Engineer: The target is a nickel transporter from an unclassified Sulfurospirillum, possibly just one domain of it, and the binder is a 76-residue minibinder.

Target sequence: MKSKLLVSALFLGLATQIFAHQLWLERDGMVIKEYFGHFPNFKEKEDGKRLKAIKGDVLSPKEAYVSTQRADEYVKVQINSKGDVGLTEEMSPRKGKFVDFVVRTIFLAREGRGESKNLLALDLVPQSPNSNTFTILLDGKPLPKTKVHVIAPNTWSKSFSSDEAGVVSIKTPWSGDYVVQVDYTDKTKGEAQGKAYEQTNYVMTLHFKVD

Starting binder: SSQAEIMMDAFGFESVEEMIAFLKKQARPLAKAAKENGDEDAKKLLKVVRYMIKELEDDGDLDFDFLDLRDVLDEL

Structure prediction before any mutation:
Amino acid sequence: MKSKLLVSALFLGLATQIFAHQLWLERDGMVIKEYFGHFPNFKEKEDGKRLKAIKGDVLSPKEAYVSTQRADEYVKVQINSKGDVGLTEEMSPRKGKFVDFVVRTIFLAREGRGESKNLLALDLVPQSPNSNTFTILLDGKPLPKTKVHVIAPNTWSKSFSSDEAGVVSIKTPWSGDYVVQVDYTDKTKGEAQGKAYEQTNYVMTLHFKVD
Amino acid sequence: SSQAEIMMDAFGFESVEEMIAFLKKQARPLAKAAKENGDEDAKKLLKVVRYMIKELEDDGDLDFDFLDLRDVLDEL
């Protein structure tokens, strides 16, 4: 690749890592605020089009779900549990904006690391309550050699990778809100909502506070 | 904050105009490689860069999911 092609690819790659849309959660008692954007500074608004696609109604565990309401910068999900919860948002398959194939995106978000319990199809499950060591699971199976990206409260970020057993340890040196992201691309063709797709992009986050 | 503002802060652009100028500088060699050499990677990158230039010129901002860039970058 010529050096100017490399500069463009590196620029867009960094932009993707820093700004690609995430779903993330923040707990406020028995309310889960579900944000769509990029933690912490970019939040889609309800009067735009992208937040409207976020439904807030596929909660894990299912029994914790009470109701969904809309707010200006988030979807408001009422719950009946103080335990960890997760939300899944499956987007309709669509032709990728810059490629010639159809992609389905699944956003997943977990609030809390208090329970060693798998809640989501792609998940970061703590090895013990509030541990900085997690197993990355896809459909209940460990994902080895998979990168996670940690965004700290002061906007510093760092990547860590899982080992052969799918286990990753992160650092949380500051108090405040953290978001950890893991991505996975499944090249298996399928059909959803009456539309064929050629791959699924998973984007999962975990939010927790460090006191 | 808008997508363009966050991006300018992260990459050190002082204005939307400076970001447009940078993208236009990238577009020229991409266009040449795509046309003269049939470079498929250059075509893919050029499509993204031109889209960004147009949005910034028309609106002063960007309004797309950067995950769409992931689809391109995985193909390079």

What does the site look like?

Analyst: The target presents a largely hydrophobic N-terminal helix carrying Phe11, Leu12 and Phe19, a loop from Arg94 to Phe101, and strands bearing Asp183, Thr185 and Asn201. The binder meets them with four helices and their connecting loops. Every structure and binding effect here comes from computation, with nothing measured.

Engineer: What happens with F22L in the binder's second helix and L73E in its fourth?

Analyst: Predicted affinity decreases sharply. In the starting design, Phe22 rests against target Phe11 and Leu73 against target Leu12. The mutant cannot be placed reliably, so its contacts are unknown. A charge beside Leu12 is plausibly costly, but the replacements are not separated.

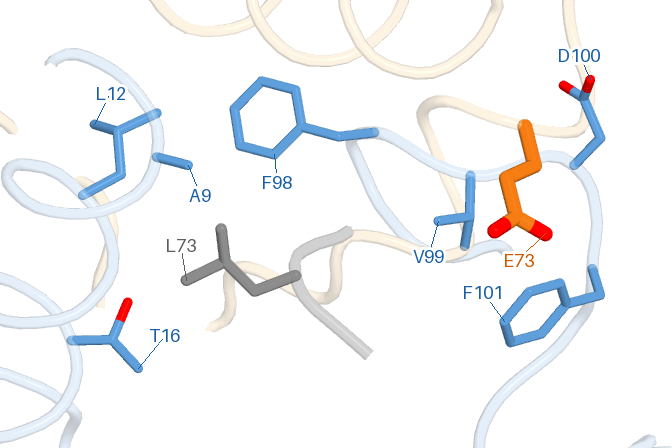
L73E is overlaid on the earlier pose near target Ala9, Leu12 and Phe98, with the old side chain gray, the new one orange and target residues blue. Throughout, dashed lines are the polar contacts of just the one model drawn; the discussion ignores those that don't recur across predictions.

Engineer: What about F22I, with L67W and L73Y in the fourth helix?

Analyst: This mutant is a poorer predicted binder than the start. Ile22 no longer holds target Phe11. Trp67 meets target Thr105 in place of Ala20, Phe107 and Val203, while Tyr73 shifts from target Leu12 to Gly13 and Thr16. The larger rings may not fit where the leucines sit, though the lost Phe11 contact could matter too.

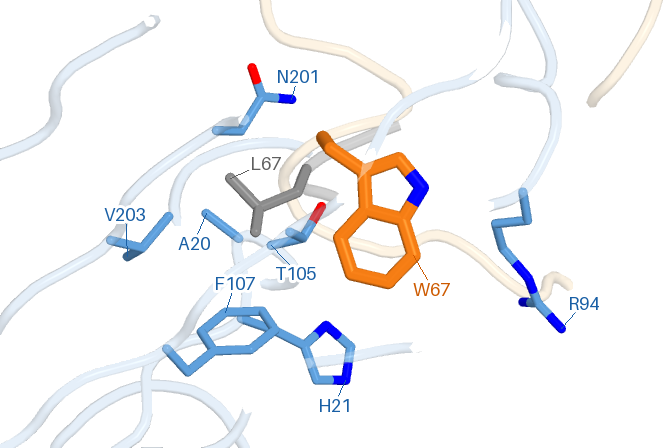
L67W is shown with target Ala20, Thr105, Phe107 and Val203.

Engineer: And F66Y alone, early in the fourth helix?

Analyst: It is expected to hurt. Phe66 nestles among target Ala15, Thr16, Phe19 and Ala20, whereas Tyr66 lies against His21, Phe36, Met91, Thr105 and Phe107. Binder Asp65 also loses its hydrogen bond to target His21. The added hydroxyl may suit the original, mostly nonpolar pocket badly and displace the ring.

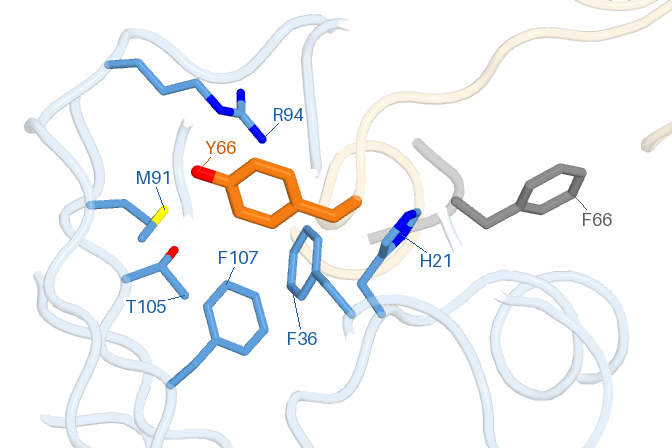
F66Y is overlaid on the mutant's pose, with target His21, Phe36, Met91 and Phe107.

Engineer: How does V48P in the third helix fare?

Analyst: Predicted affinity increases greatly, and this mutant becomes the running best. Pro48 touches target Leu12 and Phe98, just as valine does. Nearby, binder Lys47 trades its contact with target Phe98 for a salt bridge to Asp100, and binder Leu45 and Leu73 pick up target Leu5 and Ala9, respectively. Proline often bends a helix and may reposition these neighbours, but its own contacts do not explain the gain.

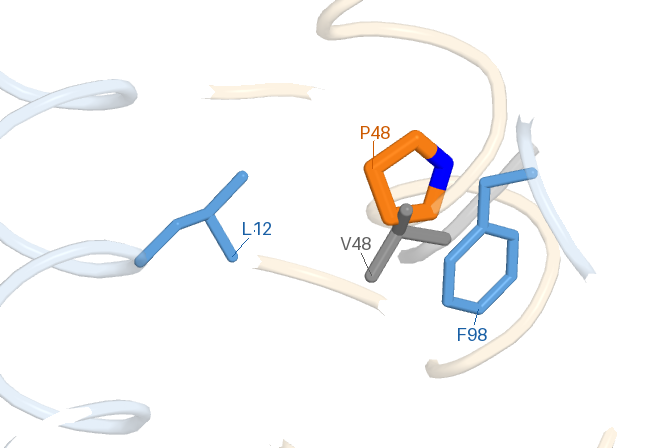
V48P is shown beside target Leu12 and Phe98.

Engineer: With Pro48 kept, what do A42W in the third helix and V72M in the fourth do?

Analyst: They make a far poorer predicted binder. Trp42 leans on target Leu5, which alanine only grazes, and Met72 keeps valine's contact with target Phe98. However, the bridge from binder Lys47 to target Asp100 disappears. Extra bulk at either position may unsettle the fit around the loop.

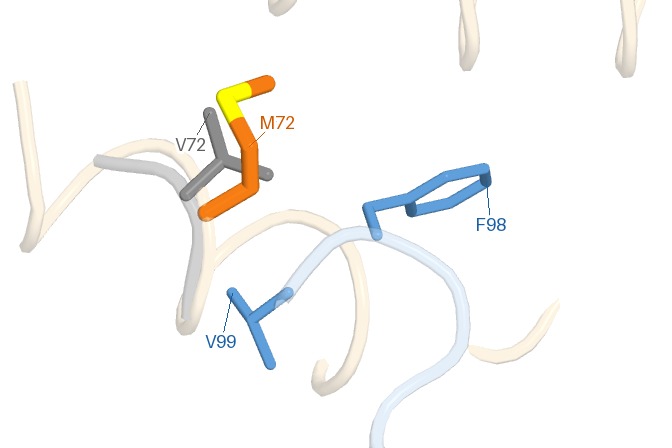
V72M is shown with target Phe98 and Val99.

Engineer: What about R70Q in the fourth helix?

Analyst: That single replacement is expected to hurt badly. Arg70 forms a salt bridge with target Asp183 and hydrogen bonds to Thr185 and the backbone of Tyr184 and Tyr202. Gln70 gives these up and touches only target Thr16. Shorter and neutral, it apparently lacks the reach and charge to hold the strands.

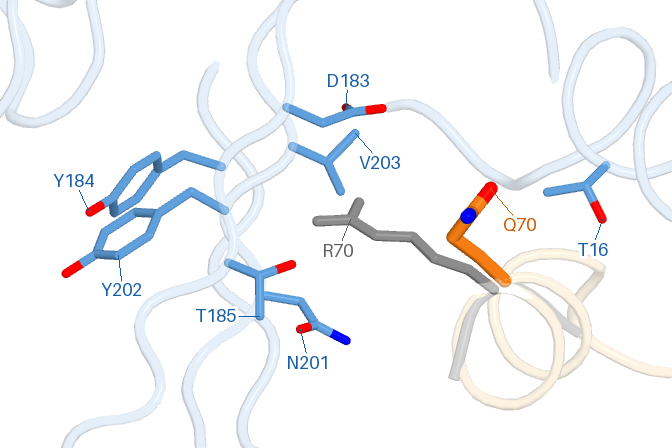
R70Q is shown with target Thr16, Asp183, Tyr184, Thr185 and Tyr202.

Engineer: How about K47L in the third helix with D68I in the fourth?

Analyst: Predicted affinity decreases steeply, and the model finds no dependable arrangement for the complex. In the running best, Lys47 pairs with target Asp100 and Asp68 with target Arg94. Neither hydrophobic replacement can form a salt bridge, so the loop probably loses its charge partners.

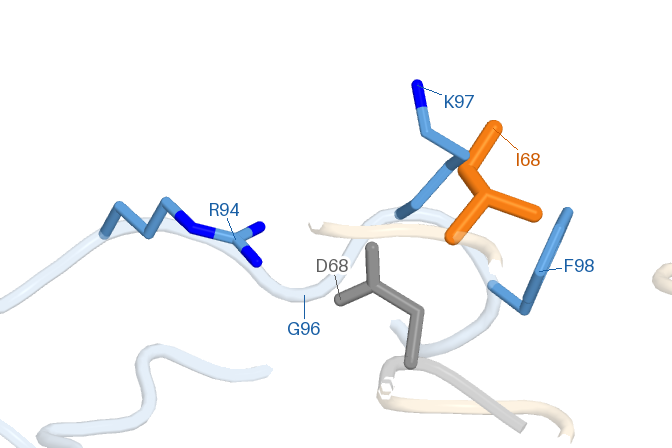
D68I is overlaid on the earlier pose, near target Arg94, Lys97 and Phe98.

Engineer: What comes of L30Q in the second helix, plus K47F and Y51H in the third?

Analyst: The mutant is a much poorer predicted binder. Gln30 exchanges a hydrophobic contact with target Leu5 for a hydrogen bond to Ser3. Phe47 spreads over target Phe98, Val99 and Asp100 without lysine's salt bridge, while His51 keeps tyrosine's contacts with target Lys97 and Phe98. The new contacts seem not to repay those lost, though no replacement can be singled out.

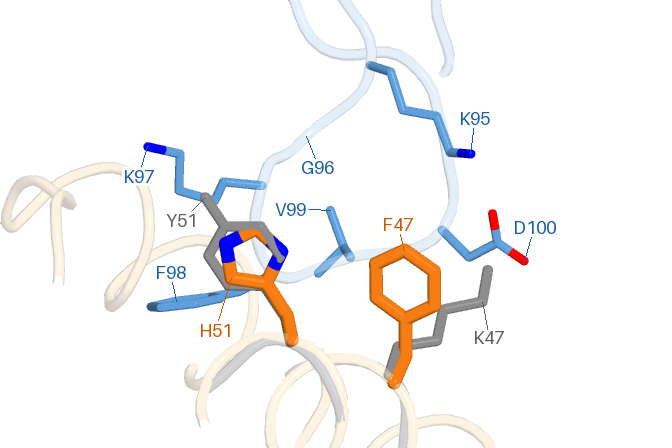
K47F and Y51H are overlaid on the mutant's pose, with target Lys97, Phe98, Val99 and Asp100.

Engineer: And F22H together with D74Y in the fourth helix?

Analyst: The pair is expected to hurt considerably. His22 still meets target Phe11, but with a smaller, more polar ring. Tyr74 lies against target Thr185 without the hydrogen bond that aspartate makes. Either change could weaken the fit.

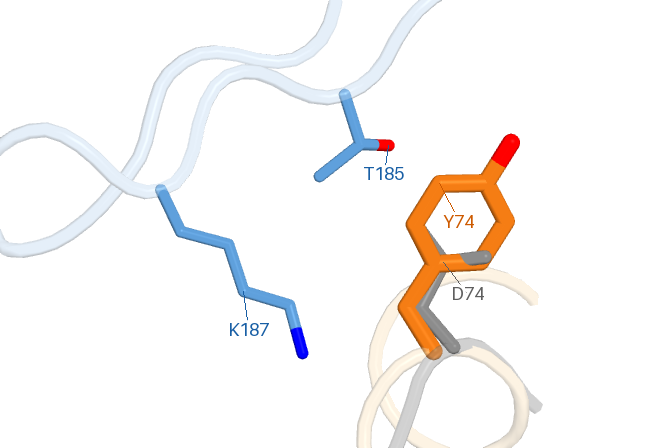
D74Y is shown with target Thr185 and Lys187.

Engineer: What does L45E in the third helix do alongside L73F?

Analyst: Predicted affinity decreases by a wide margin, and the binder's position becomes uncertain. In the running best, Leu45 covers target Leu5 and Ala9, and Leu73 covers Ala9 and Leu12. Glutamate would bring a charge to this greasy face, and phenylalanine might crowd it.

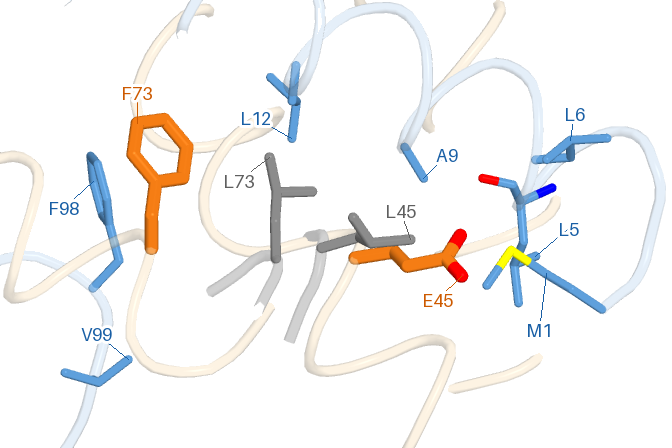
L73F and L45E are overlaid on the earlier pose, by target Leu5, Ala9 and Leu12.

Engineer: What about L45F, with F64L in the loop before the fourth helix?

Analyst: This is a far poorer predicted binder. Phe45 touches target Ala9 and Leu12 instead of Leu5 and Ala9, and Leu64 retains phenylalanine's contacts with target Lys97 and Phe98. Binder Leu73 loses target Ala9, and binder Glu75 loses its bridge to target Lys187. Both replacements stay hydrophobic, so shape may be at issue.

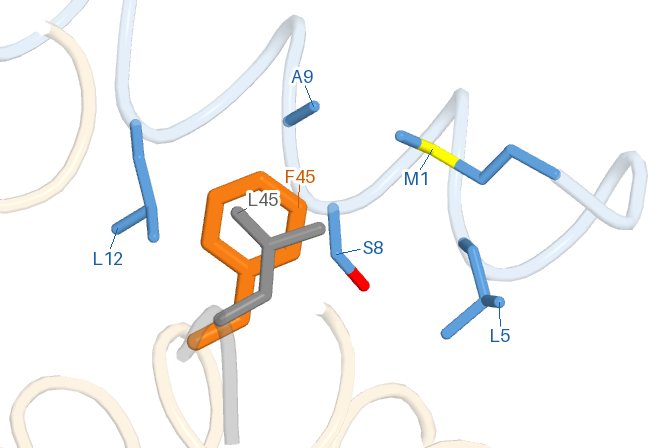
L45F is shown with target Leu5, Ser8, Ala9 and Leu12.

Engineer: How do K47R and, in the fourth helix, D71I turn out?

Analyst: Predicted affinity increases, and both join the running best. Arg47 keeps the bridge to target Asp100 and adds contact with Phe98, despite lying near the positive Lys95. Asp71 touches target Val99 and hydrogen bonds to Asn201; Ile71 gives up that bond but fits against Val99, Phe101, Val103 and Asn201. A branched hydrophobic side chain plausibly suits that patch, although the credit cannot be divided.

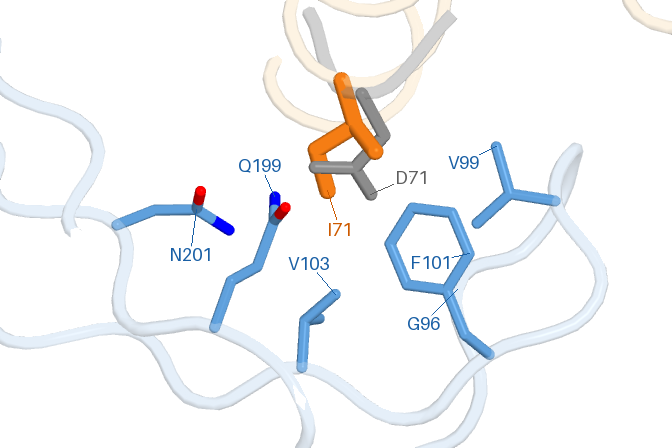
D71I is shown with target Val99, Phe101, Val103 and Asn201.

Engineer: On that background, what about P48M with D68M?

Analyst: They are expected to hurt severely, leaving no trustworthy model of the complex. Pro48 sits on target Phe98, while Asp68 bridges to target Arg94 and hydrogen bonds to the backbone of Lys97. Methionine offers neither proline's backbone constraint nor aspartate's charge, and either loss might matter.

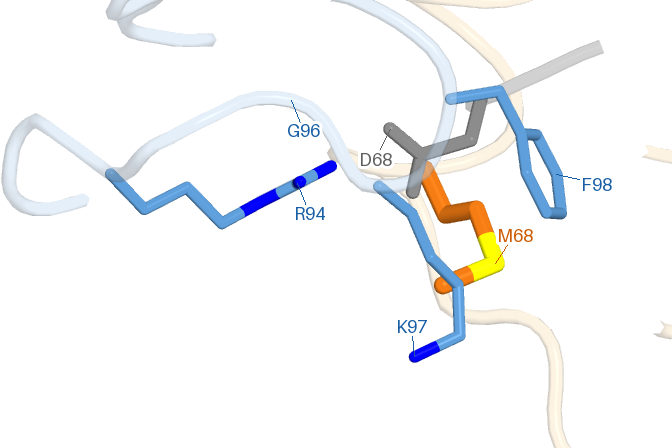
D68M is overlaid on the earlier pose, near target Arg94, Lys97 and Phe98.

Engineer: What happens with I6A in the first helix, P29E in the second and L67N?

Analyst: This mutant is a better predicted binder, and all three are carried forward. Ala6 still touches target Phe19, and Glu29 only brushes target Lys4, where proline makes fuller contact. Position 67 exchanges leucine's contact with target Thr105 for a hydrogen bond from asparagine to the backbone of His21, as binder Asp65 loses its own bond to His21. The new bond may contribute, but it is not isolated.

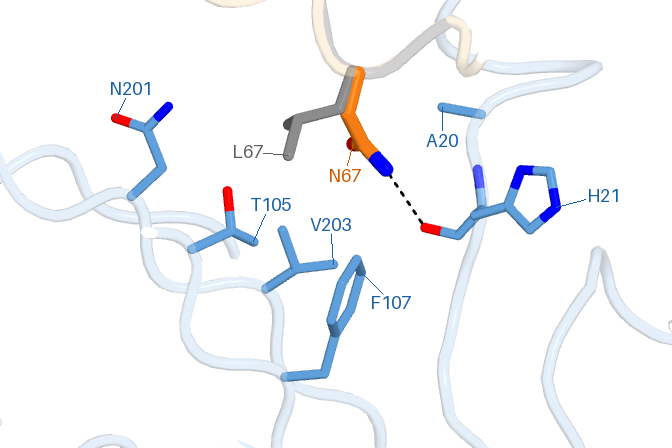
L67N is shown with target Ala20, His21, Thr105 and Phe107.

Engineer: And F22Y, L30M and N37L, all in the second helix?

Analyst: Predicted affinity decreases drastically, with no clear placement of the binder. In the running best, Phe22 contacts target Val7 and Phe11, Leu30 contacts target Leu5 and Ser8, and Asn37 has no consistent target partner. The hydroxyl or the flexible methionine could disturb the fit along the target helix, but the cause is unresolved.

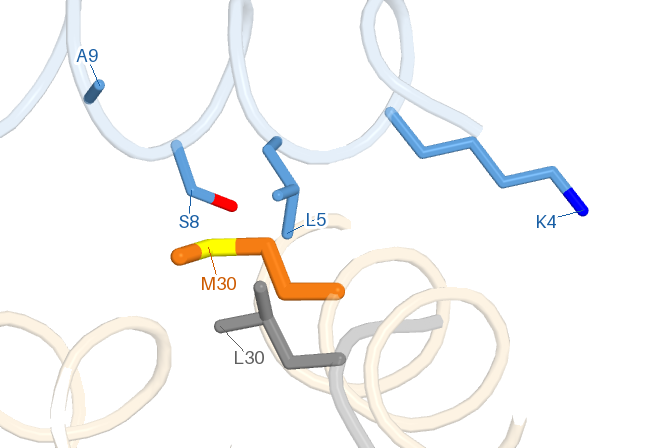
L30M is overlaid on the earlier pose, beside target Lys4, Leu5 and Ser8.

Engineer: What does F64E do alone?

Analyst: It gives a much poorer predicted binder. Phe64 lies against target Lys97 and Phe98. Glu64 gains a salt bridge to Lys97 but leaves Phe98, and binder Asp63 loses its bridge to target Arg50. The ring's nonpolar contact appears to be worth more than the new charge pair.

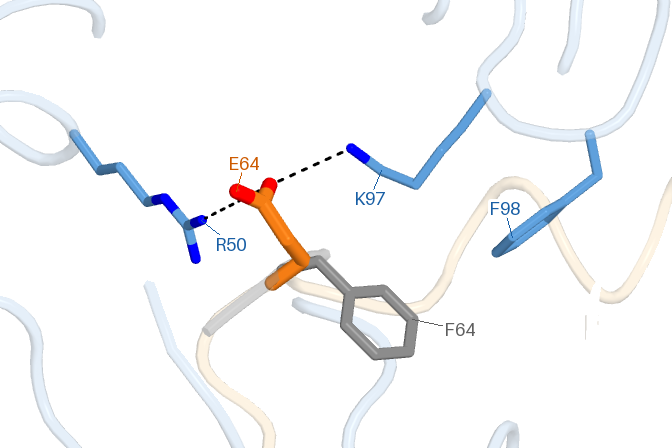
F64E is shown with target Arg50, Lys97 and Phe98.

Engineer: Which design is best overall?

Analyst: The one carrying I6A, P29E, K47R, V48P, L67N and D71I. It is a far better predicted binder than the start, with a confidently modelled interface.

Its sequence is: SSQAEAMMDAFGFESVEEMIAFLKKQARELAKAAKENGDEDAKKLLRPVRYMIKELEDDGDLDFDFNDLRIVLDEL

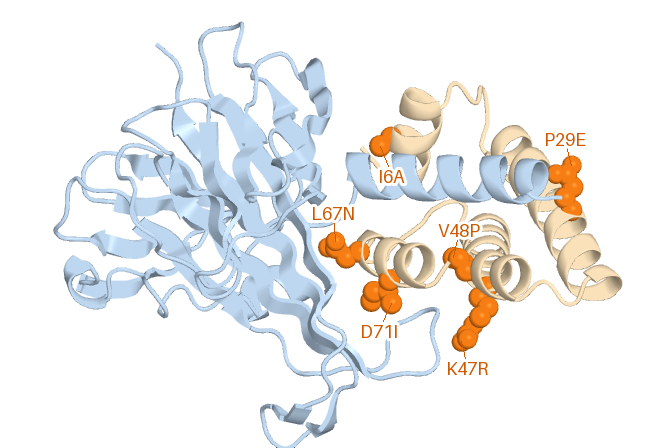
The final complex has the target in pale blue and the binder in pale orange, with side chains that differ from the start as orange spheres.

Engineer: So what does this target want from a binder?

Analyst: The predictions favor well-fitted hydrophobic side chains along the target's N-terminal helix, supplied by binder Phe22, Leu30, Leu45, Phe66 and Leu73. Around target Phe98, they favor binder Pro48 and an aromatic Phe64. They also favor matched charges: binder Arg70 with target Asp183, binder Asp68 with target Arg94, and a positive side chain at 47 with target Asp100. Binder Ile71 against the target's Val99 patch and binder Asn67 at the His21 backbone belong to improved combinations.

Single replacements give the firmest evidence, supporting proline at 48 and arguing against tyrosine at 66, glutamine at 70 and glutamate at 64. The combined mutants suggest, less certainly, avoiding charge or extra bulk against the target helix, and hydrophobic replacements that remove the salt bridges to its loop.